# An antibody against the aromatic face of a cold-shock protein

The cold-shock protein from Nocardia posed a mixed chemical problem. Its strands displayed tryptophan, phenylalanine and tyrosine side chains, while the adjoining loops carried charged and polar groups. An antibody Fv covering this site had to displace water from both kinds of surface. All structures and binding effects described here were computed, and none should be taken as an experimental finding.

The target sequence was: MPATAGEWRHGTVAWFNTEKGFGYLEPDDRTSPVFVDFRAIDTRGYKTLRPGQAVVFTTTITDRGPEAATVRPYPRPGTSGR

The starting Fv was: VH: QVQLQESGPGLVKPSETLSLTCTVSGFSDDFYSDHWVRQAPGKGLEWLGVIYPGGTTRYNTPFTSRLTISVDTSKNQFSLKLSSVTAADTAVYYCARGDFTTIYHWGQGTLVTVSS VL: EIVLTQSPDFQSVTPKEKVTITCRASQSVGSGLHWYQQKPDQSPKLLIKHASTLESGIPSRFSGSGSGTDFTLTINSLEAEDAATYYCQQSYRYPYTFGQGTKLEIK

Here is the predicted structure of the unmutated complex.
Amino acid sequence: MPATAGEWRHGTVAWFNTEKGFGYLEPDDRTSPVFVDFRAIDTRGYKTLRPGQAVVFTTTITDRGPEAATVRPYPRPGTSGR
Amino acid sequence: QVQLQESGPGLVKPSETLSLTCTVSGFSDDFYSDHWVRQAPGKGLEWLGVIYPGGTTRYNTPFTSRLTISVDTSKNQFSLKLSSVTAADTAVYYCARGDFTTIYHWGQGTLVTVSS
Amino acid sequence: EIVLTQSPDFQSVTPKEKVTITCRASQSVGSGLHWYQQKPDQSPKLLIKHASTLESGIPSRFSGSGSGTDFTLTINSLEAEDAATYYCQQSYRYPYTFGQGTKLEIK
């Protein structure tokens, strides 16, 4: 089941390097990790993510594979970065 | 240039644990994936699993109860442990490294024989 | 699990000829399909990534095409050193899987 551009997907932040401003997401649907650049983070203030953080995101296809186009925090039951 | 080298015993007794280590040299990129892949004699390639930065692992379905992949970043090593082995686990074991979607670099492989 | 089925399993070919190997996925993998070459007693070597992108250092006689479920590896003018087993591999969805392989031999 391919992800389509503009469709919001659920996932979790697997890793994020705050100094370099990039990381990757683990989609809930067991597709491969999705690269995320800090510019895709749709939040107020400093654009960063935390490991374990629940998110929703859209993807776009690049020469290197899928990358996040927009990522938003999206807390859900049982997913806490506490 | 990234280089990978498998190490570990080439002979393992049935019911025991197969343990291998992959030593990685020559690379400094922060985003990579580390894989184990095996190939039984005369057979095709079988993906075993992956470990990502931050410790996330994924294992091929038949191995979820027996396989552990771990990393020691201080030594630039990642490891495989496969418990309760049988003759069916006899194979050449490869370690490999890629980015998040593509495996670029492979070790030379090490034959592990499971025999009494 | 996504099953990759290659065709043919085996092919004996004459040098300089065009060779086509196919890989069919049991469900869509988008462009998350890669091709590897494995020569006897050697580790696999990446040839094509993301269905169609030639890896650095790979001769231009190799090319890949396709998306979704149907993929093709082409060797436009076979050379003797191309005798090997070729595997497709998908990285779209866990678990990652390989095709069963296509062995090419020189006549």

Residues are numbered sequentially along each chain rather than by an antibody scheme. Binder residues carry the prefix VH or VL, and residues without a prefix belong to the target. Each mutant was made from, and compared with, the best design at that point, called the template.

In the starting model, VH F31, VH Y52, VH P53 and VH F100 lay over the target's W15, F22 and Y24. Salt bridges joined VH D30 to K20 and VH R58 to E26, while CDR-L3 formed hydrogen bonds along the target loop from D29 to S32.

## The heavy-chain loops over the strands

The VH F100->L mutant was predicted to bind more strongly than the starting design. Phenylalanine at this CDR-H3 position had rested against Y24 alone, whereas leucine also reached P33 and F35. Elsewhere, VH F31 gained contact with Y24, and VL Y96 lost its hydrogen bond to S32. A branched aliphatic side chain probably fitted among the target's rings better than another rigid ring did. This mutant became the template.

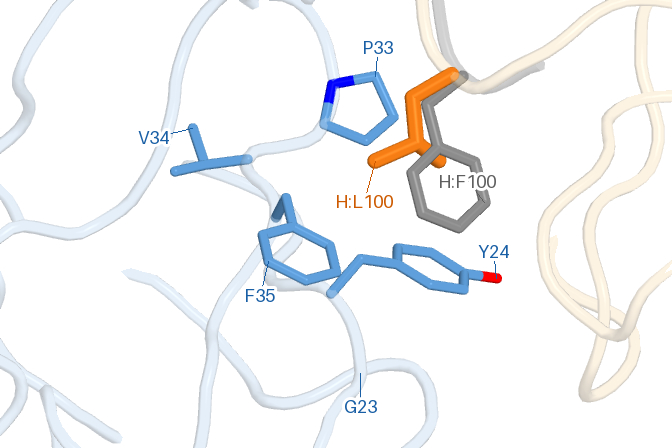
VH F100->L beside target Y24, P33 and F35, with the old side chain in gray, the new one in orange and the target's residues in blue. Only one of the repeated predictions is pictured each time, with dashes for its possible hydrogen bonds; the description keeps to bonds found in a majority of the models.

With VH T56->V, in CDR-H2, predicted binding improved. Both side chains lay against E26, so the contacts did not explain the gain. Valine has a methyl where threonine has a hydroxyl, and it may have been cheaper to bury at a position where that hydroxyl made no hydrogen bond to the target. The edit was carried forward.

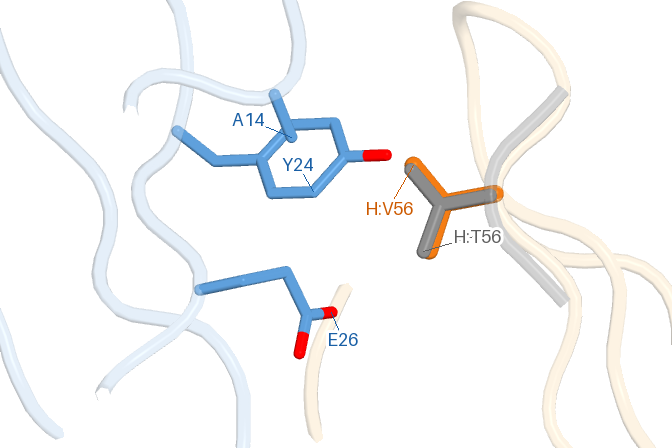
VH T56->V with target A14, Y24 and E26.

The VH T101->V form of the binder was modelled as gripping the target about as tightly as the template. This was the same chemical exchange, now in CDR-H3, and either residue touched P66. The only other difference was that VH F31 lost contact with F35. Removing a hydroxyl thus brought no general advantage, and the edit was not retained.

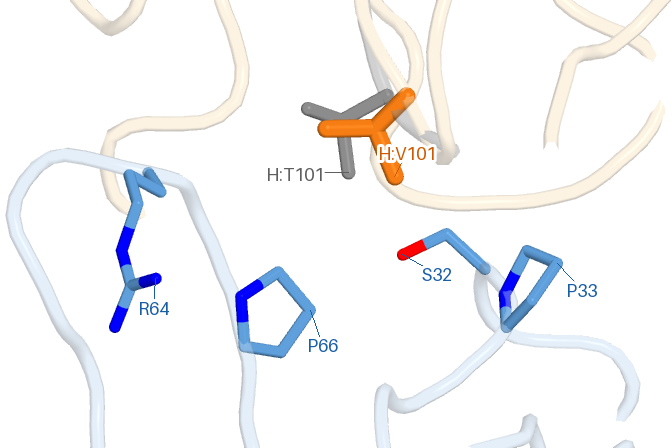
VH T101->V near target S32, P33, R64 and P66.

## The light chain at target S32

The VL Y96->W mutant was expected to bind more weakly than the template. Tyrosine at this CDR-L3 position had leaned on S32, and tryptophan formed a hydrogen bond to it instead. That bond gave no reason for a loss, although the larger indole may have been awkward to accommodate. The template kept its tyrosine.

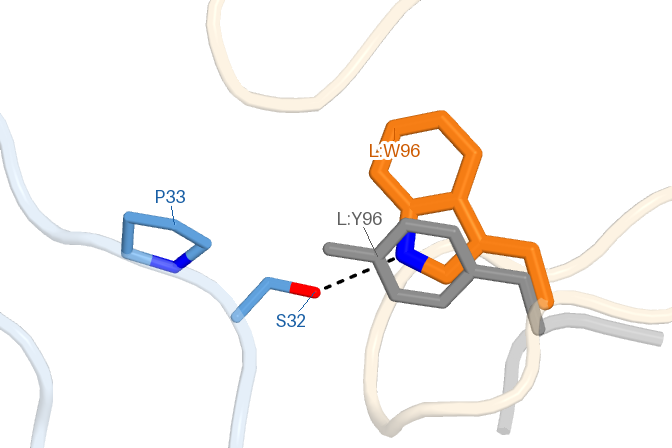
VL Y96->W next to target S32 and P33.

## The aromatic patch around target W15

With VH F31->I, in CDR-H1, computed binding held steady. Isoleucine preserved the contacts with W15, F22 and F35 but exchanged Y24 for G23, and the neighbouring VH D30 settled against K20 and F22. The patch appeared to accept either an aromatic or a branched hydrophobic partner. The template was left as it was.

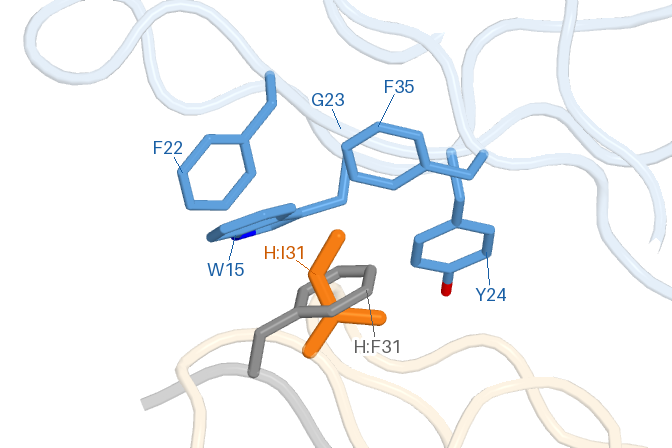
VH F31->I among target W15, F22, G23, Y24 and F35.

The form combining VH F31->I, VH P53->V and VH T101->V was predicted to grip the target more tightly. VH I31 and VH D30 made the contacts just described, and VH V101 stayed on P66. In CDR-H2, VH V53 kept proline's contact with W15 and its backbone hydrogen bond to Y24, but no longer pressed against that tyrosine. VH V56 now met Y24, while VL Y94 parted from P33.

Because the other two edits had each been neutral alone, the gain may have come from replacing proline, which constrains the backbone, or from the edits acting together. VH P53->V was not tested alone, so it could not be given the credit. All three edits entered the template.

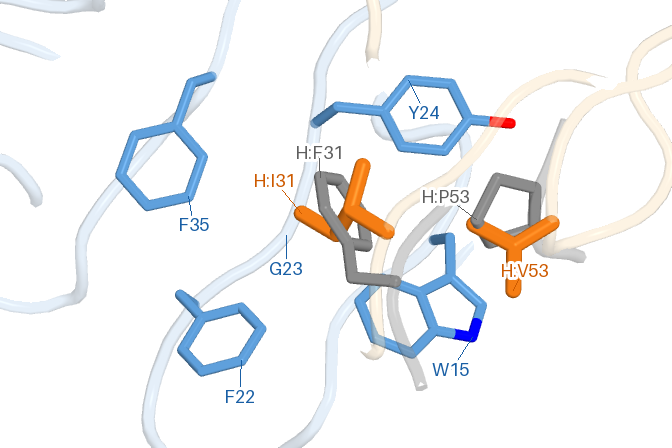
VH F31->I and VH P53->V with target W15, F22, G23, Y24 and F35.

## The charged margins of the site

The VL Y94->W mutant was expected to bind on a par with the template. Tryptophan retained both the contact with R30 and the hydrogen bond between their backbones. It gave up tyrosine's hydrogen bond to E26 and reached P33 instead, so a nonpolar contact plausibly offset a polar one. The edit was not adopted.

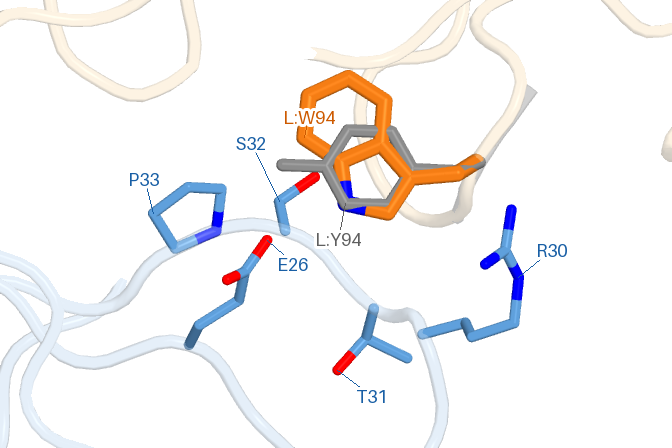
VL Y94->W beside target E26 and the loop from R30 to P33.

With VH I31->F, VH R58->K and VL Y94->H together, modelled binding weakened. VH F31 again touched Y24 in place of G23. VH K58 maintained the salt bridge to E26 without arginine's close approach to the like-charged R30. VL H94 touched P33 but lost the hydrogen bond to E26 and its whole hold on R30, including the backbone hydrogen bond.

Elsewhere, VH L100 gained V34 and VL Y96 bonded to S32, while VH D30 left F22 and VH V56 left E26. Since phenylalanine and isoleucine had been interchangeable at VH 31, the lost bonds at VL 94 offered a plausible cause, but the lysine could not be excluded. None of these edits was kept.

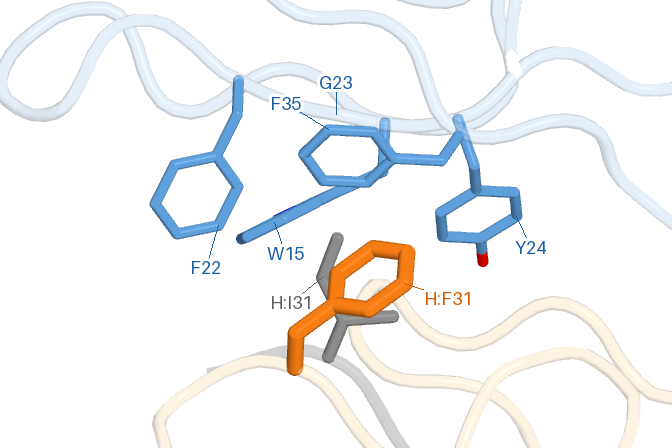
VH I31->F against target W15, F22, Y24 and F35.

The VH D30->W form was computed to hold the target about as tightly as the template. Tryptophan at this CDR-H1 position lay against K20 and F22, as aspartate had, but could not form the salt bridge to K20. Either that bridge contributed little, as is common for exposed ion pairs, or the broad indole made up for it. Aspartate stayed in the template.

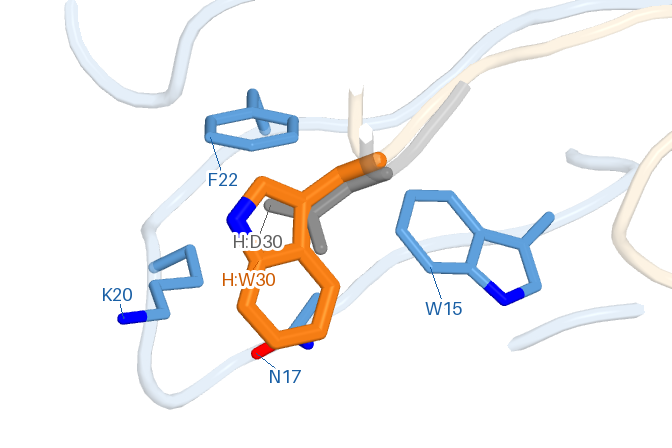
VH D30->W near target W15, N17, K20 and F22.

## CDR-H3 and CDR-H2 from target Y24 to P66

The VH L100->N mutant was predicted to bind far more weakly than the template. Asparagine remained against P33 and formed a hydrogen bond to its backbone, but lost Y24 and F35. VH V56 also came away from Y24 and E26, and VL Y94 lost its bond to E26. New contacts of VH V53 with Y24 and VL H50 with G65, and a backbone hydrogen bond from VL Y92 to S32, did not compensate.

Leucine and asparagine are broadly similar in size and branching, which pointed to polarity as the cause. An amide was probably a poor substitute for hydrocarbon beside the target's rings, even when it found a bonding partner. Leucine was retained.

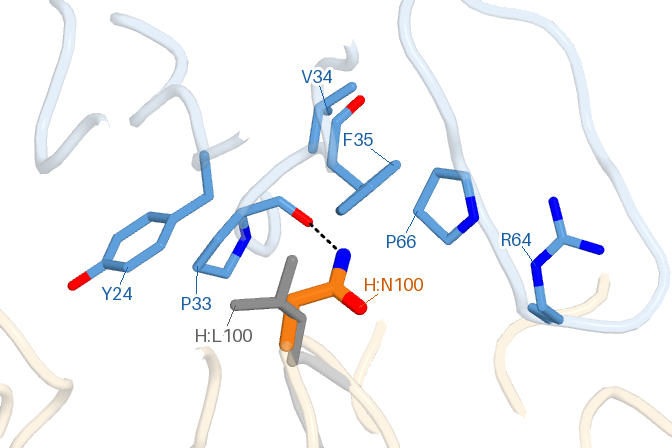
VH L100->N with target Y24, P33, V34 and F35.

With VH V101->F, predicted binding was essentially unchanged. The ring extended beyond P66 to R64 and G65, and VL H50 gained a hydrogen bond to the backbone of R64. Wider coverage of this target loop brought no evident benefit, and the template kept valine.

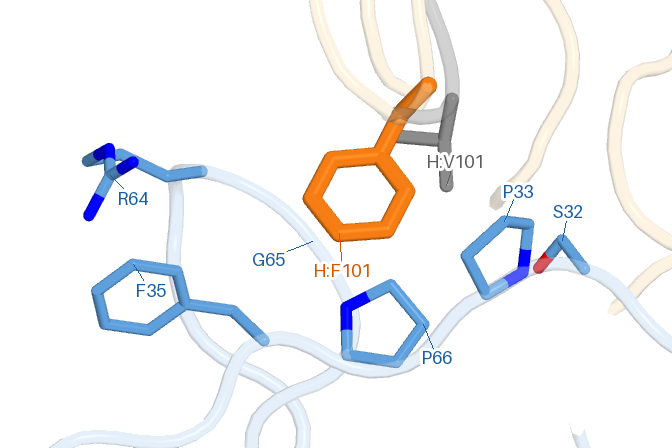
VH V101->F alongside target R64, G65 and P66.

The VH V53->M form gripped the target about as tightly as the template in the model. Methionine preserved the contact with W15 and the backbone hydrogen bond to Y24. VH I31 gained Y24, whereas VH D30 lost its contacts with K20 and F22, including the salt bridge. This again suggested that the bridge was dispensable. The edit was not carried forward.

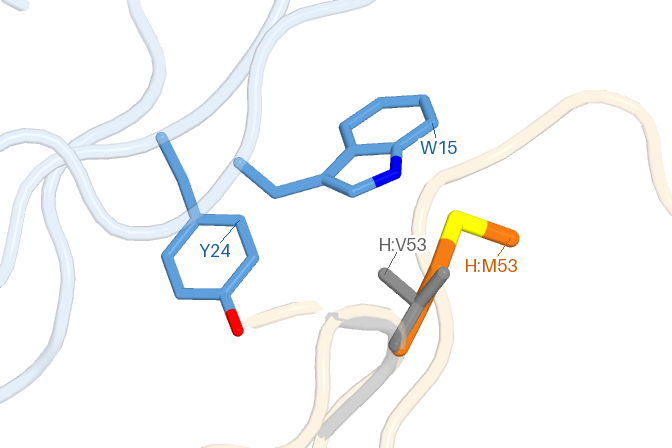
VH V53->M beside target W15 and Y24.

The VH V101->T mutant was expected to match the template in binding. The restored threonine touched P66 as valine had, and VL Y96 came to rest on S32. This reversion implied that VH V101 was not needed to sustain the earlier gain from the combined edits. With no advantage to the change, valine remained.

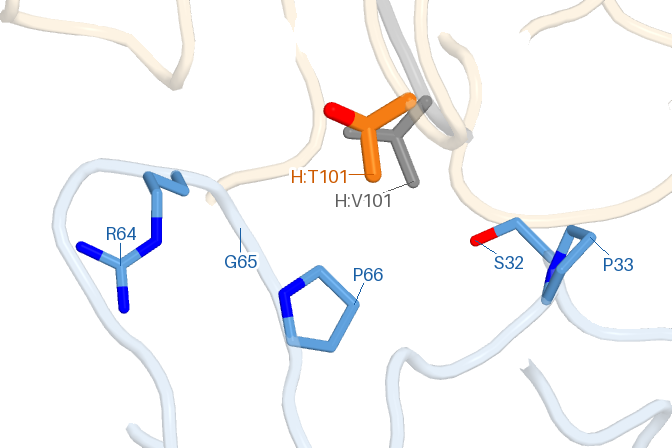
VH V101->T near target S32, P33 and P66.

## CDR-H1 and the light chain at target D29

With VH I31->F, VH V101->F and VL R93->W, computed binding weakened sharply. The phenylalanines repeated their earlier contacts, with VH F31 meeting Y24 instead of G23 and VH F101 spanning R64 to P66. VL W93 lay against T31 but lacked arginine's hydrogen bond to the backbone of D29. Its neighbour VL Y94 shifted from E26 and R30 to T31 and S32, VL Y96 touched S32, and VH R58 was no longer close to R30.

Each heavy-chain exchange had been neutral when examined singly, so disturbance of CDR-L3 by the tryptophan was a reasonable inference. An unfavorable combination remained possible, however. The template was unchanged.

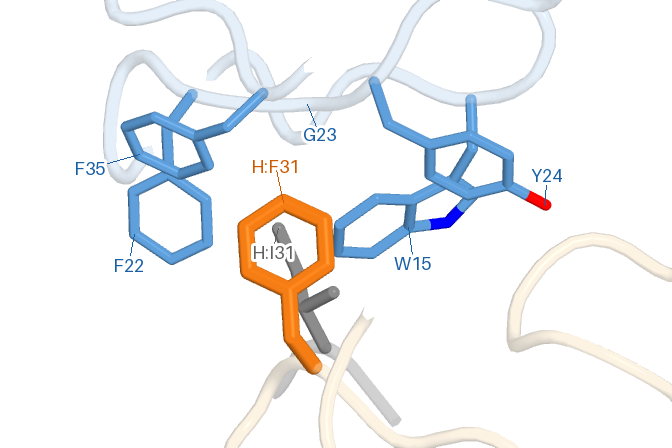
VH I31->F with target W15, F22, G23, Y24 and F35.

The form carrying VH I31->A, VL Y92->H and VL R93->L was predicted to grip the target less tightly. Alanine only grazed W15 and F22 and did not reach G23 or F35. VL H92 kept the backbone hydrogen bond with S32 but lost T31, which VL L93 now touched while forfeiting the bond to D29. VH V53 gained contact with Y24. Thinner coverage of the aromatic patch and a looser hold on the loop could both have contributed, and their effects could not be separated. These edits were discarded.

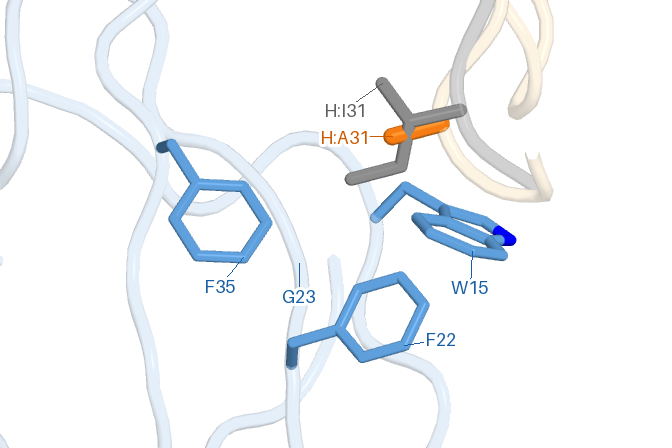
VH I31->A facing target W15, F22, G23 and F35.

## The interface as a whole

The best design carried VH F31->I, VH P53->V, VH T56->V, VH F100->L and VH T101->V, with VL unchanged. It was predicted to bind far better than the starting Fv, and its interface was modelled with confidence.

Its sequence was: VH: QVQLQESGPGLVKPSETLSLTCTVSGFSDDIYSDHWVRQAPGKGLEWLGVIYVGGVTRYNTPFTSRLTISVDTSKNQFSLKLSSVTAADTAVYYCARGDLVTIYHWGQGTLVTVSS VL: EIVLTQSPDFQSVTPKEKVTITCRASQSVGSGLHWYQQKPDQSPKLLIKHASTLESGIPSRFSGSGSGTDFTLTINSLEAEDAATYYCQQSYRYPYTFGQGTKLEIK

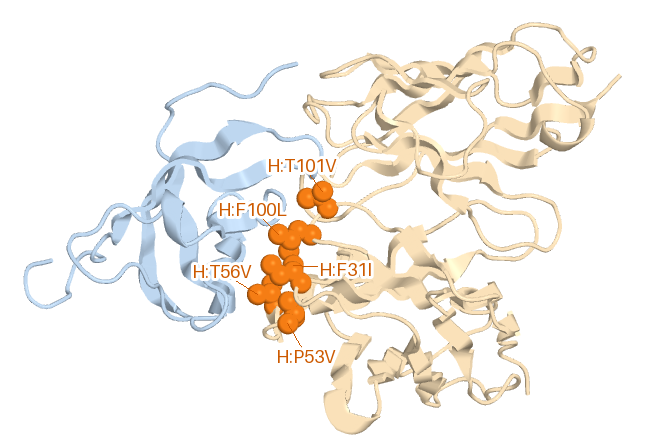
The whole final complex, with the target in pale blue, the binder in pale orange and the side chains that differ from the start as orange spheres.

The predictions favored medium-sized hydrophobic side chains over the target's aromatic strands. The clearest case was VH 100, where leucine bridged Y24, P33 and F35, outperforming phenylalanine and, by a wide margin, asparagine. Valine was preferred to threonine at VH 56. VH 31 accepted isoleucine or phenylalanine as single exchanges, and VH 53 accepted valine or methionine against W15. VH 30 and VH 101 tolerated every single edit tried, and larger rings there added no predicted affinity.

Along the polar margin, the predictions favored keeping VH R58 paired with E26 and CDR-L3 bonded to the loop from D29 to S32. That meant tyrosine at VL 92, arginine at VL 93, tyrosine or tryptophan at VL 94, and tyrosine at VL 96, although the evidence for VH 58, VL 92 and VL 93 came only from combined edits. The changes to avoid were a polar amide at VH 100, tryptophan at VL 96 and, less certainly, a very small residue at VH 31 or edits that cost CDR-L3 its hydrogen bonds to the backbone of D29 or R30.